Scientist: The target is a Pseudomonadota ACT domain-containing protein, possibly just one domain of it: VLLRDLARSGRLARLRVRLKDQPGQLFHVARVFHEQNVNIIEVYHQRVFTTLPAKGLITDIECETRDAAHLDRLMAALVREGYDVSRVELA

The starting nanobody, numbered sequentially along its chain, is: QVQLVESGGGLVQAGGSLRLSCAASRSTTPAFLMGWYRQAPGKQRELVADITSSGSTKYADSVKGRFTIARDNAKNTAYLQMNSLKPEDTAVYYCNAAYSGERYYQLWGQGTQVTVSS

A model of the two together, with the target as the first chain:
């Protein structure tokens, strides 16, 4: 199964998460992924070079889920923990 | 703008049943996930059950086989059928719905009390 096929089925996703302005927030985000049994493939830190709101650090996380419902539950968990999250198109 | 309206709570004897409903007051986009959490005094809020818009369900171990979650996407309503109720099920039950858009967000209901007498 090609990575491209996994992405189209919703198994490979890139999430953009604004980290809270507090120490250890990347660890807390990773804990949510762990609790939802979601594998993190890659983490990209964006330096703030855009017109985005200035508070916090923008982090992109690529991950693999079992299916779209699993991804939905991860997204809901991140929102419940108070993270500002969106989904970004894979390159 | 959108509010979640819960109904169906109340007082019931052990072994009895209740059916909770949760409806979005206005619906332009269905929630991608709806469900219930509960919180008993002195305890943390815990997941009871949730259901995705495609019908995938998840249950807490303590309610499997006794509670059933369902949804009617046309009415933007979720239902929690609670059978074989136990005093340990006594809690405030909160409806939760998650929505997608430019940014992801969630809404909570005000909560409905379920009390199971022994």
């Amino acid at each position: 199964v090609l990575l491209r096929d996994l992405a189209r089925s919703g198994r490979l996703a890139r999430l953009r998460v604004r980290l809270k302005d507090q120490p250890g927030q990347l660890f807390h985000v990773a804990r949510v992924f762990h609790e939802q049994n979601v594998n993190i493939i890659e983490v990209y830190h964006q330096r703030v070079f855009t017109t985005l709101p200035a508070k916090g650090l923008i982090t992109d996380i690529e991950c693999e889920t079992r299916d779209a419902a699993h991804l939905d539950r991860l997204m809901a968990a991140l929102v419940r923990e108070g993270y500002d999250v969106s989904r970004v198109e894979l390159a | 703008q959108v509010q979640l309206v819960e109904s169906g709570g109340g007082l019931v004897q052990a072994g009895g049943s209740l059916r909770l409903s949760c409806a979005a007051s206005r619906s332009t986009t269905p929630a991608f996930l709806m469900g219930w959490y509960r919180q008993a005094p002195g305890k943390q809020r815990e997941l009871v059950a949730d259901i995705t818009s495609s019908g995938s369900t998840k249950y807490a171990d303590s309610v499997k086989g006794r509670f059933t979650i369902a949804r009617d996407n046309a009415k933007n309503t979720a239902y929690l059928q609670m059978n074989s109720l136990k005093p340990e099920d006594t809690a405030v039950y909160y409806c939760n719905a998650a929505y997608s858009g430019e940014r992801y967000y969630q809404l909570w209901g005000q909560g409905t009390q379920v009390t199971v007498s022994s």

Colleague: Every structure here, and every gain, loss or tie, is a computed estimate rather than a measurement.

Scientist: How would changing the binder's aspartate 50 to arginine and arginine 103 to tryptophan affect its engagement with the target?

Colleague: Predicted engagement weakens greatly. In the starting design, Asp50 in CDR2 forms a salt bridge with the target's Arg73, and Arg103 in CDR3 forms one with the target's Asp84. The mutant has no reliable binding pose. Removing both charge pairs and facing Arg73 with another positive charge are plausible causes, though their effects can't be separated.

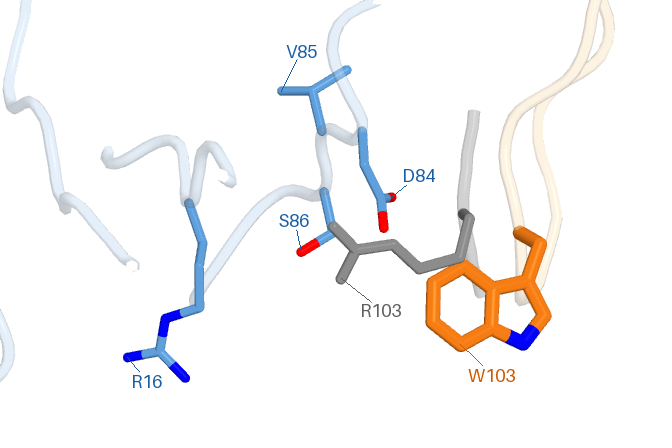
Arginine 103 to tryptophan, overlaid on the earlier pose near the target's Asp84, Val85 and Ser86, with the old side chain gray, the new one orange and target residues blue. In every panel, a dashed line is a polar contact in that particular model; the text goes by what most predictions agree on, which may be fewer bonds.

Scientist: Would you expect phenylalanine 32 to asparagine, leucine 33 to isoleucine and aspartate 50 to alanine to destabilise the complex?

Colleague: Yes, it is likely much less stable, so the starting design stays. In CDR1, Phe32 lies against the target's helical residues Asp72, Met75 and Ala76, and Leu33 against Arg73. The mutant can't be placed convincingly. It gives up both an aromatic surface and the salt bridge to Arg73, and either might matter.

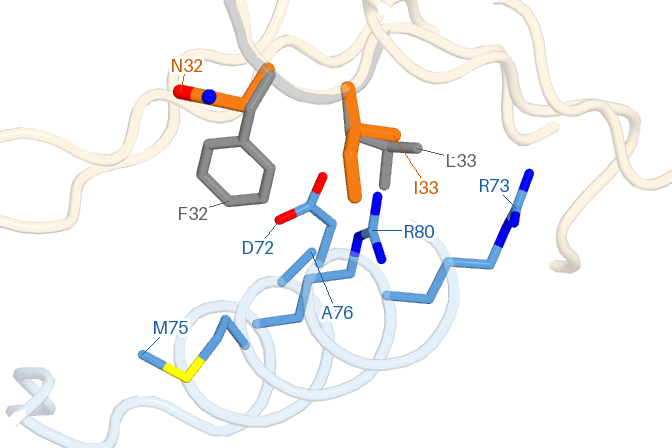
Leucine 33 to isoleucine and phenylalanine 32 to asparagine, overlaid on the earlier pose beside the target's Asp72, Arg73, Met75 and Ala76.

Scientist: With leucine 33 to valine and serine 54 to aspartate, would you call the binder stronger or weaker?

Colleague: Stronger, by prediction, and it becomes the best design so far. Val33 trades leucine's contact with the target's Arg73 for Asp72 and Ala76, while the binder's Thr52 now reaches Arg73. In CDR2, Ser54 has no consistent partner, and Asp54 only grazes the target's Ala69. The shorter valine may let the helix settle better, but neither substitution is tested alone.

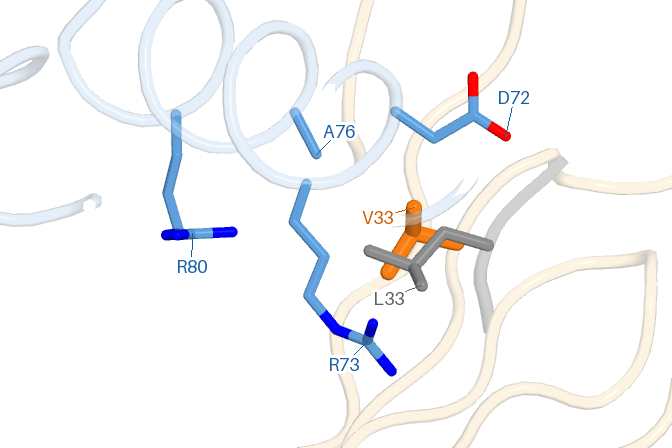
Leucine 33 to valine, with the target's Asp72, Arg73 and Ala76.

Scientist: Is lysine 58 to asparagine better, worse or a tie?

Colleague: Roughly a tie in the predictions, so it isn't kept. Lys58 in CDR2 rests against the target's Arg73, whereas asparagine hardly reaches it. That contact seems to be worth little, perhaps because it brings like charges together.

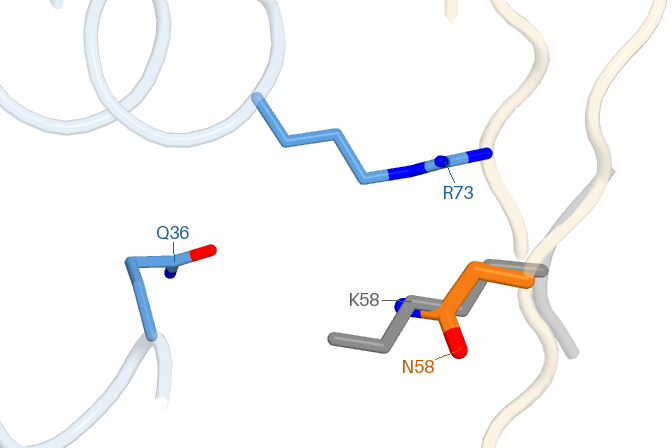
Lysine 58 to asparagine, with the target's Gln36 and Arg73.

Scientist: Would threonine 52 to valine with tyrosine 104 to valine be a gain or a loss for binding?

Colleague: A predicted loss, and we leave it behind. Val52 keeps threonine's contacts with the target's Ala69 and Arg73. In CDR3, Tyr104 leans on the target's Met75, while Val104 meets Val79 instead and makes a backbone hydrogen bond with Val85. Elsewhere, the binder's Asn96 loses its hydrogen bond to Arg80, Phe32 leaves Ala76, and Asp50 sits less snugly against Arg73. The interface appears to loosen, and either substitution could be responsible.

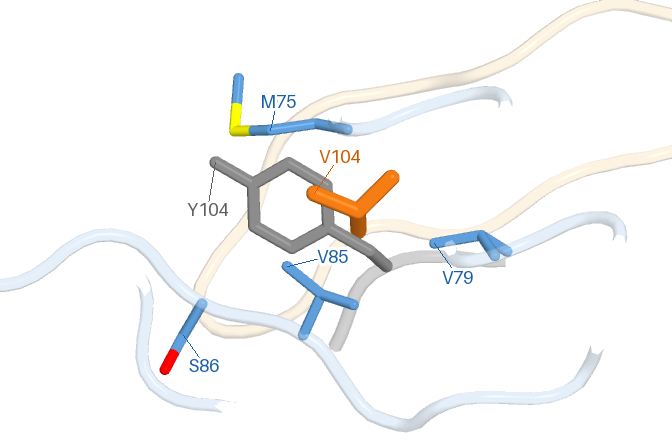
Tyrosine 104 to valine, with the target's Met75, Val79 and Val85.

Scientist: If phenylalanine 32 to tyrosine, aspartate 50 to glutamine and asparagine 96 to tyrosine went in, would the complex be more or less stable?

Colleague: Far less stable, as modelled, with no dependable pose, so none is kept. Glutamine lacks Asp50's charge for the target's Arg73, a bulky ring replaces the CDR3 asparagine that bonds to Arg80, and a hydroxyl is added where Phe32 meets the helix. Every mutant so far that removes Asp50 fares badly, though always with other substitutions alongside.

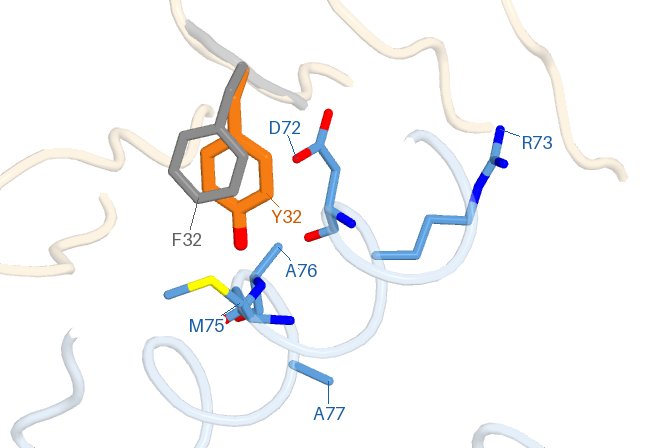
Phenylalanine 32 to tyrosine, overlaid on the earlier pose near the target's Asp72, Met75 and Ala76.

Scientist: What does threonine 52 to asparagine do to engagement?

Colleague: It sharply weakens predicted engagement, and threonine stays. Thr52 nestles against the target's Ala69 and Arg73, and this substitution alone leaves no credible pose. Since valine preserves those contacts, I infer that the spot suits a compact, beta-branched side chain more than a polar amide.

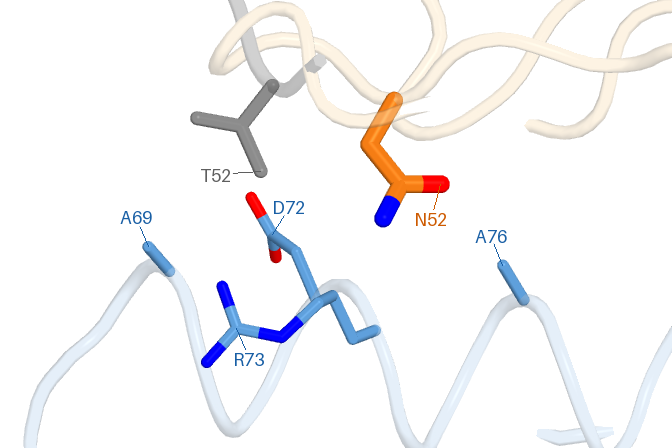
Threonine 52 to asparagine, with the target's Ala69 and Arg73.

Scientist: Would isoleucine 51 to glutamate, alanine 98 to tryptophan and tyrosine 104 to methionine destabilise the complex?

Colleague: Yes, probably severely, so they are dropped. Ile51 in CDR2 only skims the target's Arg73, Ala98 in CDR3 touches Ala76, and Tyr104 covers Met75. The mutant's placement is too uncertain to give contacts. Position 51 usually faces into a nanobody's core, where a charge would be costly, but tryptophan's bulk or the missing tyrosine could also contribute.

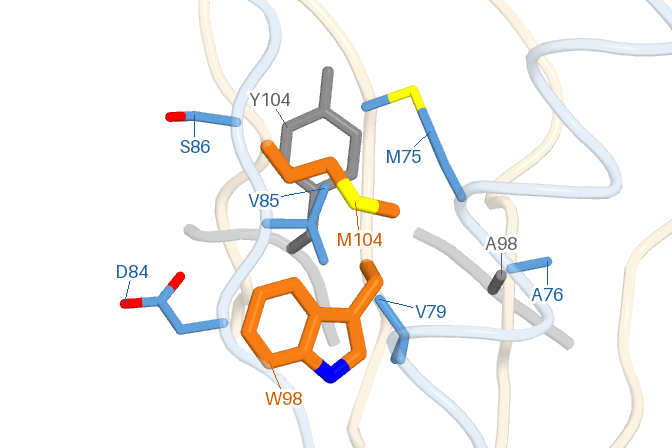
Tyrosine 104 to methionine and alanine 98 to tryptophan, with the target's Met75, Ala76, Val79 and Val85.

Scientist: Does aspartate 54 to glutamine make a stronger or weaker binder?

Colleague: A weaker one, by prediction, so aspartate stays. Asp54 brushes the target's Ala69, and glutamine finds no lasting contact. So faint a contact doesn't really explain the drop.

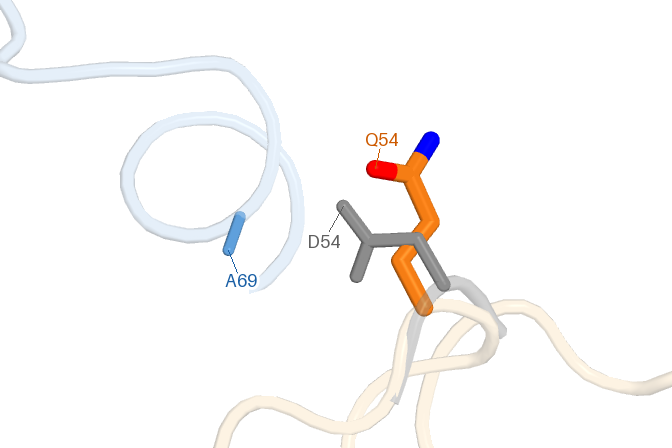
Aspartate 54 to glutamine, with the target's Ala69.

Scientist: How would you tag valine 33 to proline with aspartate 54 to asparagine: better, worse or tie?

Colleague: Much worse in the predictions, and it is set aside. Val33 sits on the target's Asp72 and Ala76, with Asp54 at the fringe near Ala69, and the mutant finds no trustworthy pose. Proline restricts the backbone and removes its hydrogen-bond donor, which could distort CDR1, although the asparagine may share the blame.

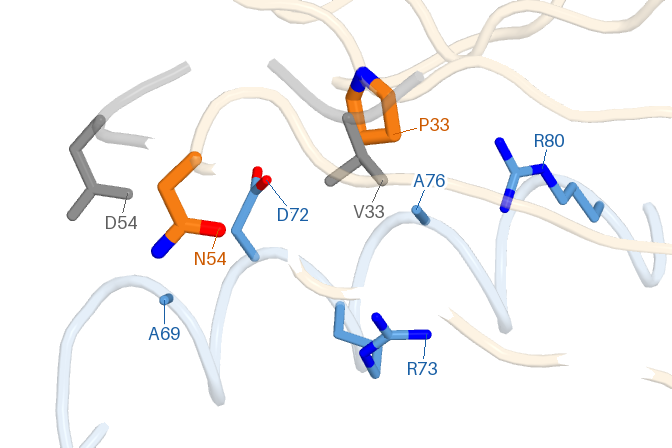
Valine 33 to proline and aspartate 54 to asparagine, with the target's Ala69, Asp72 and Ala76.

Scientist: Is alanine 98 to phenylalanine a gain or a loss?

Colleague: A predicted gain, making this the best design so far. Alanine reaches only the target's Ala76, while the ring spreads over Ala76, Val79 and Arg80. It probably covers nonpolar helix surface that alanine leaves open. That seems to outweigh looser packing of the binder's Asp50 and Lys58 against Arg73, and of Gln106 against Arg80.

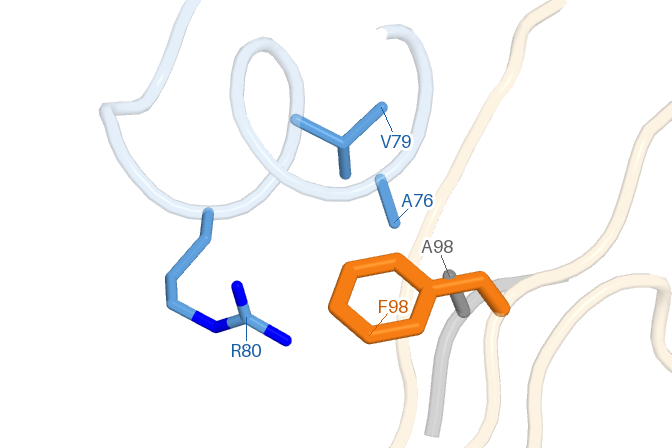
Alanine 98 to phenylalanine, with the target's Ala76, Val79 and Arg80.

Scientist: With phenylalanine 32 to isoleucine and tyrosine 99 to leucine, is the complex more or less stable?

Colleague: Less stable, as computed, so we don't keep this mutant. Ile32 holds the target's Asp72 but lets go of Met75 and Ala76. Position 99 in CDR3 has no regular target contact with either residue. The binder's Phe98 shifts from Arg80 to Met75, Val33 loses Ala76 and Tyr104 loses Val85, while Asp50 and Lys58 close back on Arg73. Thinner nonpolar packing may be the cost, but I can't assign it to one substitution.

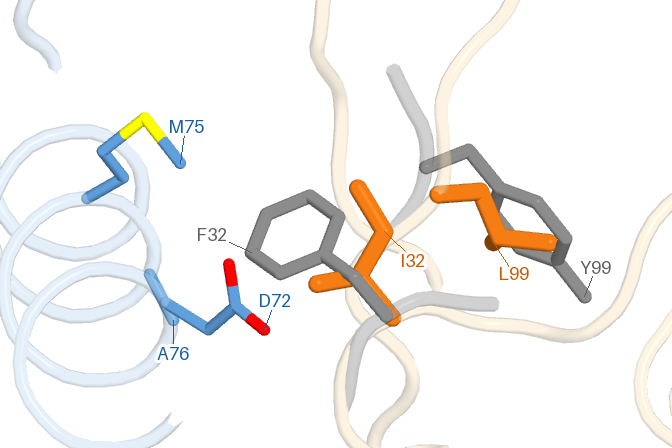
Phenylalanine 32 to isoleucine and tyrosine 99 to leucine, with the target's Asp72, Met75 and Ala76.

Scientist: How does phenylalanine 32 to lysine change engagement?

Colleague: It weakens it in the model, and phenylalanine stays. Lysine touches the target's Asp72 without forming a salt bridge, and loses Met75 and Ala76. Again the binder's Phe98 moves from Arg80 to Met75, and Asp50 and Lys58 draw closer to Arg73. A flexible, charged side chain seems a poor substitute beside this partly nonpolar patch.

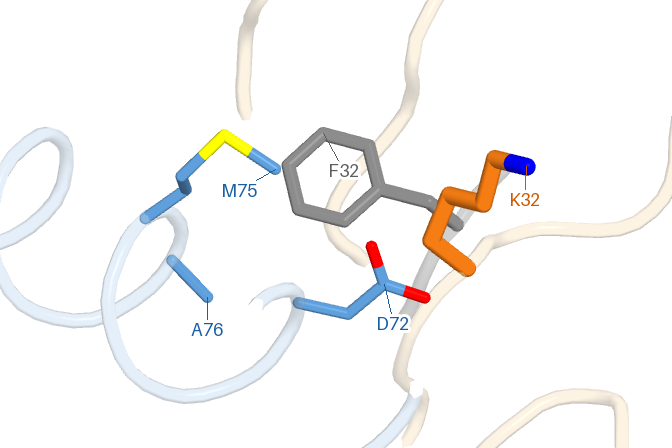
Phenylalanine 32 to lysine, with the target's Asp72, Met75 and Ala76.

Scientist: Would you expect phenylalanine 32 to isoleucine, lysine 58 to asparagine and glutamine 106 to aspartate to destabilise the complex?

Colleague: No, it is likely stabilised, and all three enter the best design so far. Ile32 retains only the target's Asp72, Asn58 is as marginal to Arg73 as the lysine, and Asp106 in CDR3 keeps glutamine's contact with Val79. The binder's Phe98 swaps Arg80 for Met75, framework Trp108 picks up Arg80, and Asp50 tightens against Arg73, though Tyr104 loses Val85. A more negative binder may suit these target arginines. Still, Ile32 appears in an earlier loss and Asn58 ties on its own, so the credit belongs to the combination.

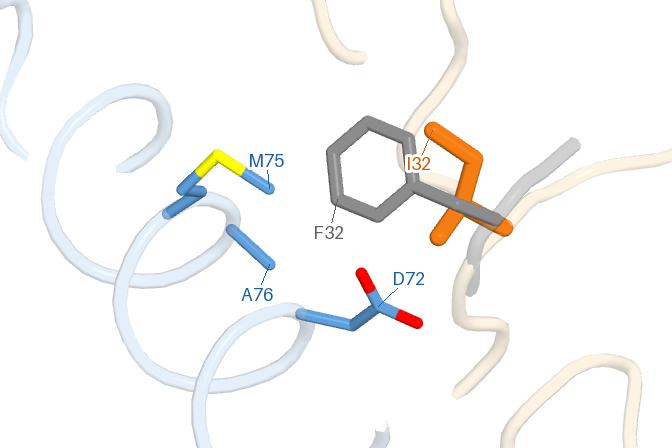
Phenylalanine 32 to isoleucine, with the target's Asp72, Met75 and Ala76.

Scientist: Stronger or weaker with tyrosine 105 to alanine and aspartate 106 to glutamate?

Colleague: Predicted to be far weaker, so neither is carried forward. Glu106 leaves the target's Val79 for a salt bridge with Arg80, and Ala105 settles on Val79, which the tyrosine hardly touches. The binder's Ile32 gains Met75, Phe98 regains Arg80, and Ser53 hydrogen-bonds to Asp72. However, framework Tyr37 loses its packing against Arg80, Asp50 loosens against Arg73, and Ser56 loses a hydrogen bond to it. New contacts apparently don't make up for disturbing the existing hold on those arginines.

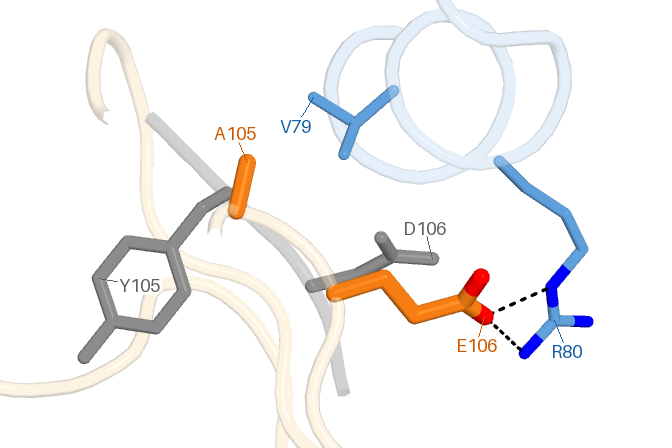
Aspartate 106 to glutamate and tyrosine 105 to alanine, with the target's Val79 and Arg80.

Scientist: Better, worse or tie for arginine 103 to tyrosine with tyrosine 104 to leucine?

Colleague: Worse, by prediction, and both are discarded. Arg103 now only just reaches the target's Asp84, and tyrosine there has no stable partner. Leu104 touches Val85, whereas Tyr104 spans Met75 and Ser86. The ring may bridge the target's helix and strand better, though losing the positive charge near Asp84 could also count.

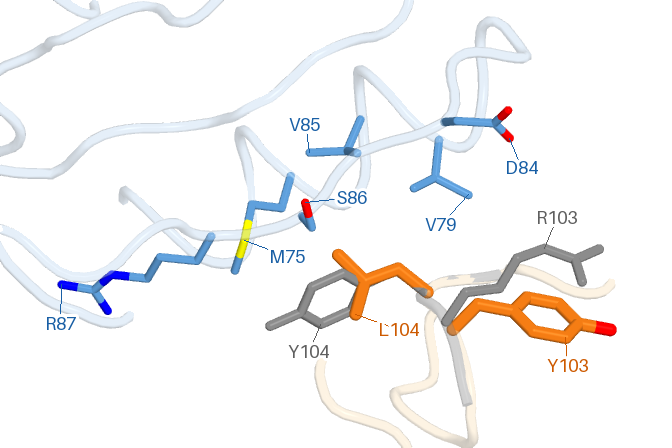
Tyrosine 104 to leucine and arginine 103 to tyrosine, with the target's Met75, Asp84, Val85 and Ser86.

Scientist: Would aspartate 54 to glycine with serine 56 to asparagine be a gain or a loss?

Colleague: Neither, as predicted binding is about the same, and the best design so far stands. Gly54 gives up the faint touch on the target's Ala69. Asn56 in CDR2 keeps serine's hydrogen bonding to Arg73 and adds contact with Ala69, while the binder's Thr52 slips off Arg73. These changes may simply balance.

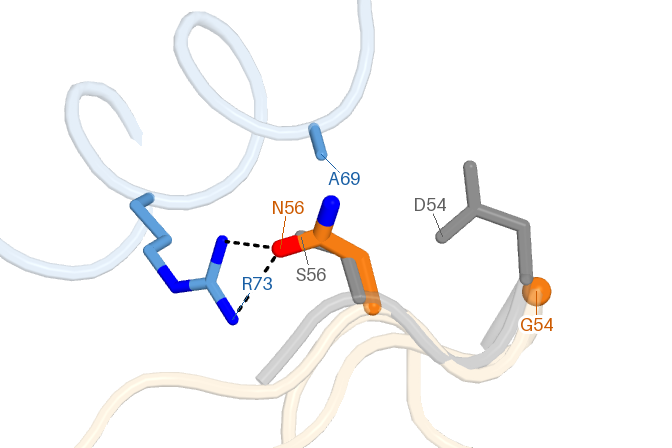
Serine 56 to asparagine and aspartate 54 to glycine, with the target's Ala69 and Arg73.

Scientist: Which design is best overall?

Colleague: The one carrying Ile32, Val33, Asp54, Asn58, Phe98 and Asp106. It is predicted to bind far better than the start, with a confidently modelled interface: QVQLVESGGGLVQAGGSLRLSCAASRSTTPAIVMGWYRQAPGKQRELVADITSDGSTNYADSVKGRFTIARDNAKNTAYLQMNSLKPEDTAVYYCNAFYSGERYYDLWGQGTQVTVSS

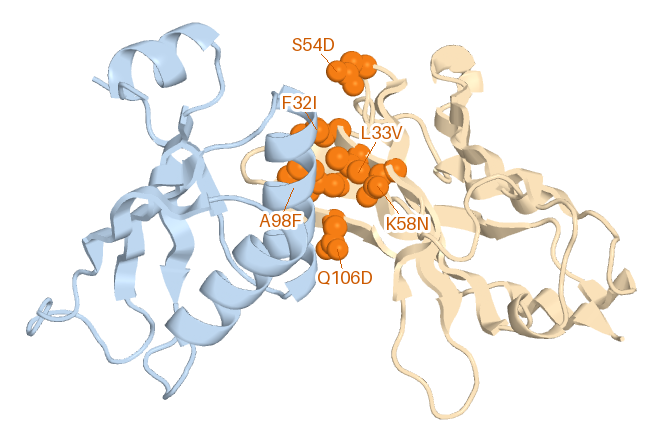
The final complex, with the target pale blue, the binder pale orange and side chains that differ from the start as orange spheres.

Scientist: What does this target want from a binder?

Colleague: The predictions favor holding both arginines on its helix. The target's Arg73 takes a negative charge at binder position 50, a compact branched residue at 52 and a small hydrogen-bonding one at 56. Its Arg80 takes hydrogen bonds from the binder's Tyr37 and Asn96, with Trp108 alongside.

They also favor nonpolar cover along the helix. The clearest single gain is phenylalanine at binder position 98, which ends up over the target's Met75, Ala76 and Val79. Hydrophobic residues at 32 and 33 sit by the target's Asp72, tyrosine at 104 reaches Met75 and Ser86, and a short aspartate at 106 lies against Val79. Position 58 accepts lysine or asparagine.

The substitutions to avoid on their own evidence are lysine at 32, asparagine at 52 and glutamine at 54. Replacing Asp50 or Tyr104, or putting proline at 33, looks risky too, though only from combined mutants. Finally, the predictions don't reward a new salt bridge that comes with a looser hold on the target's Arg73 and Arg80.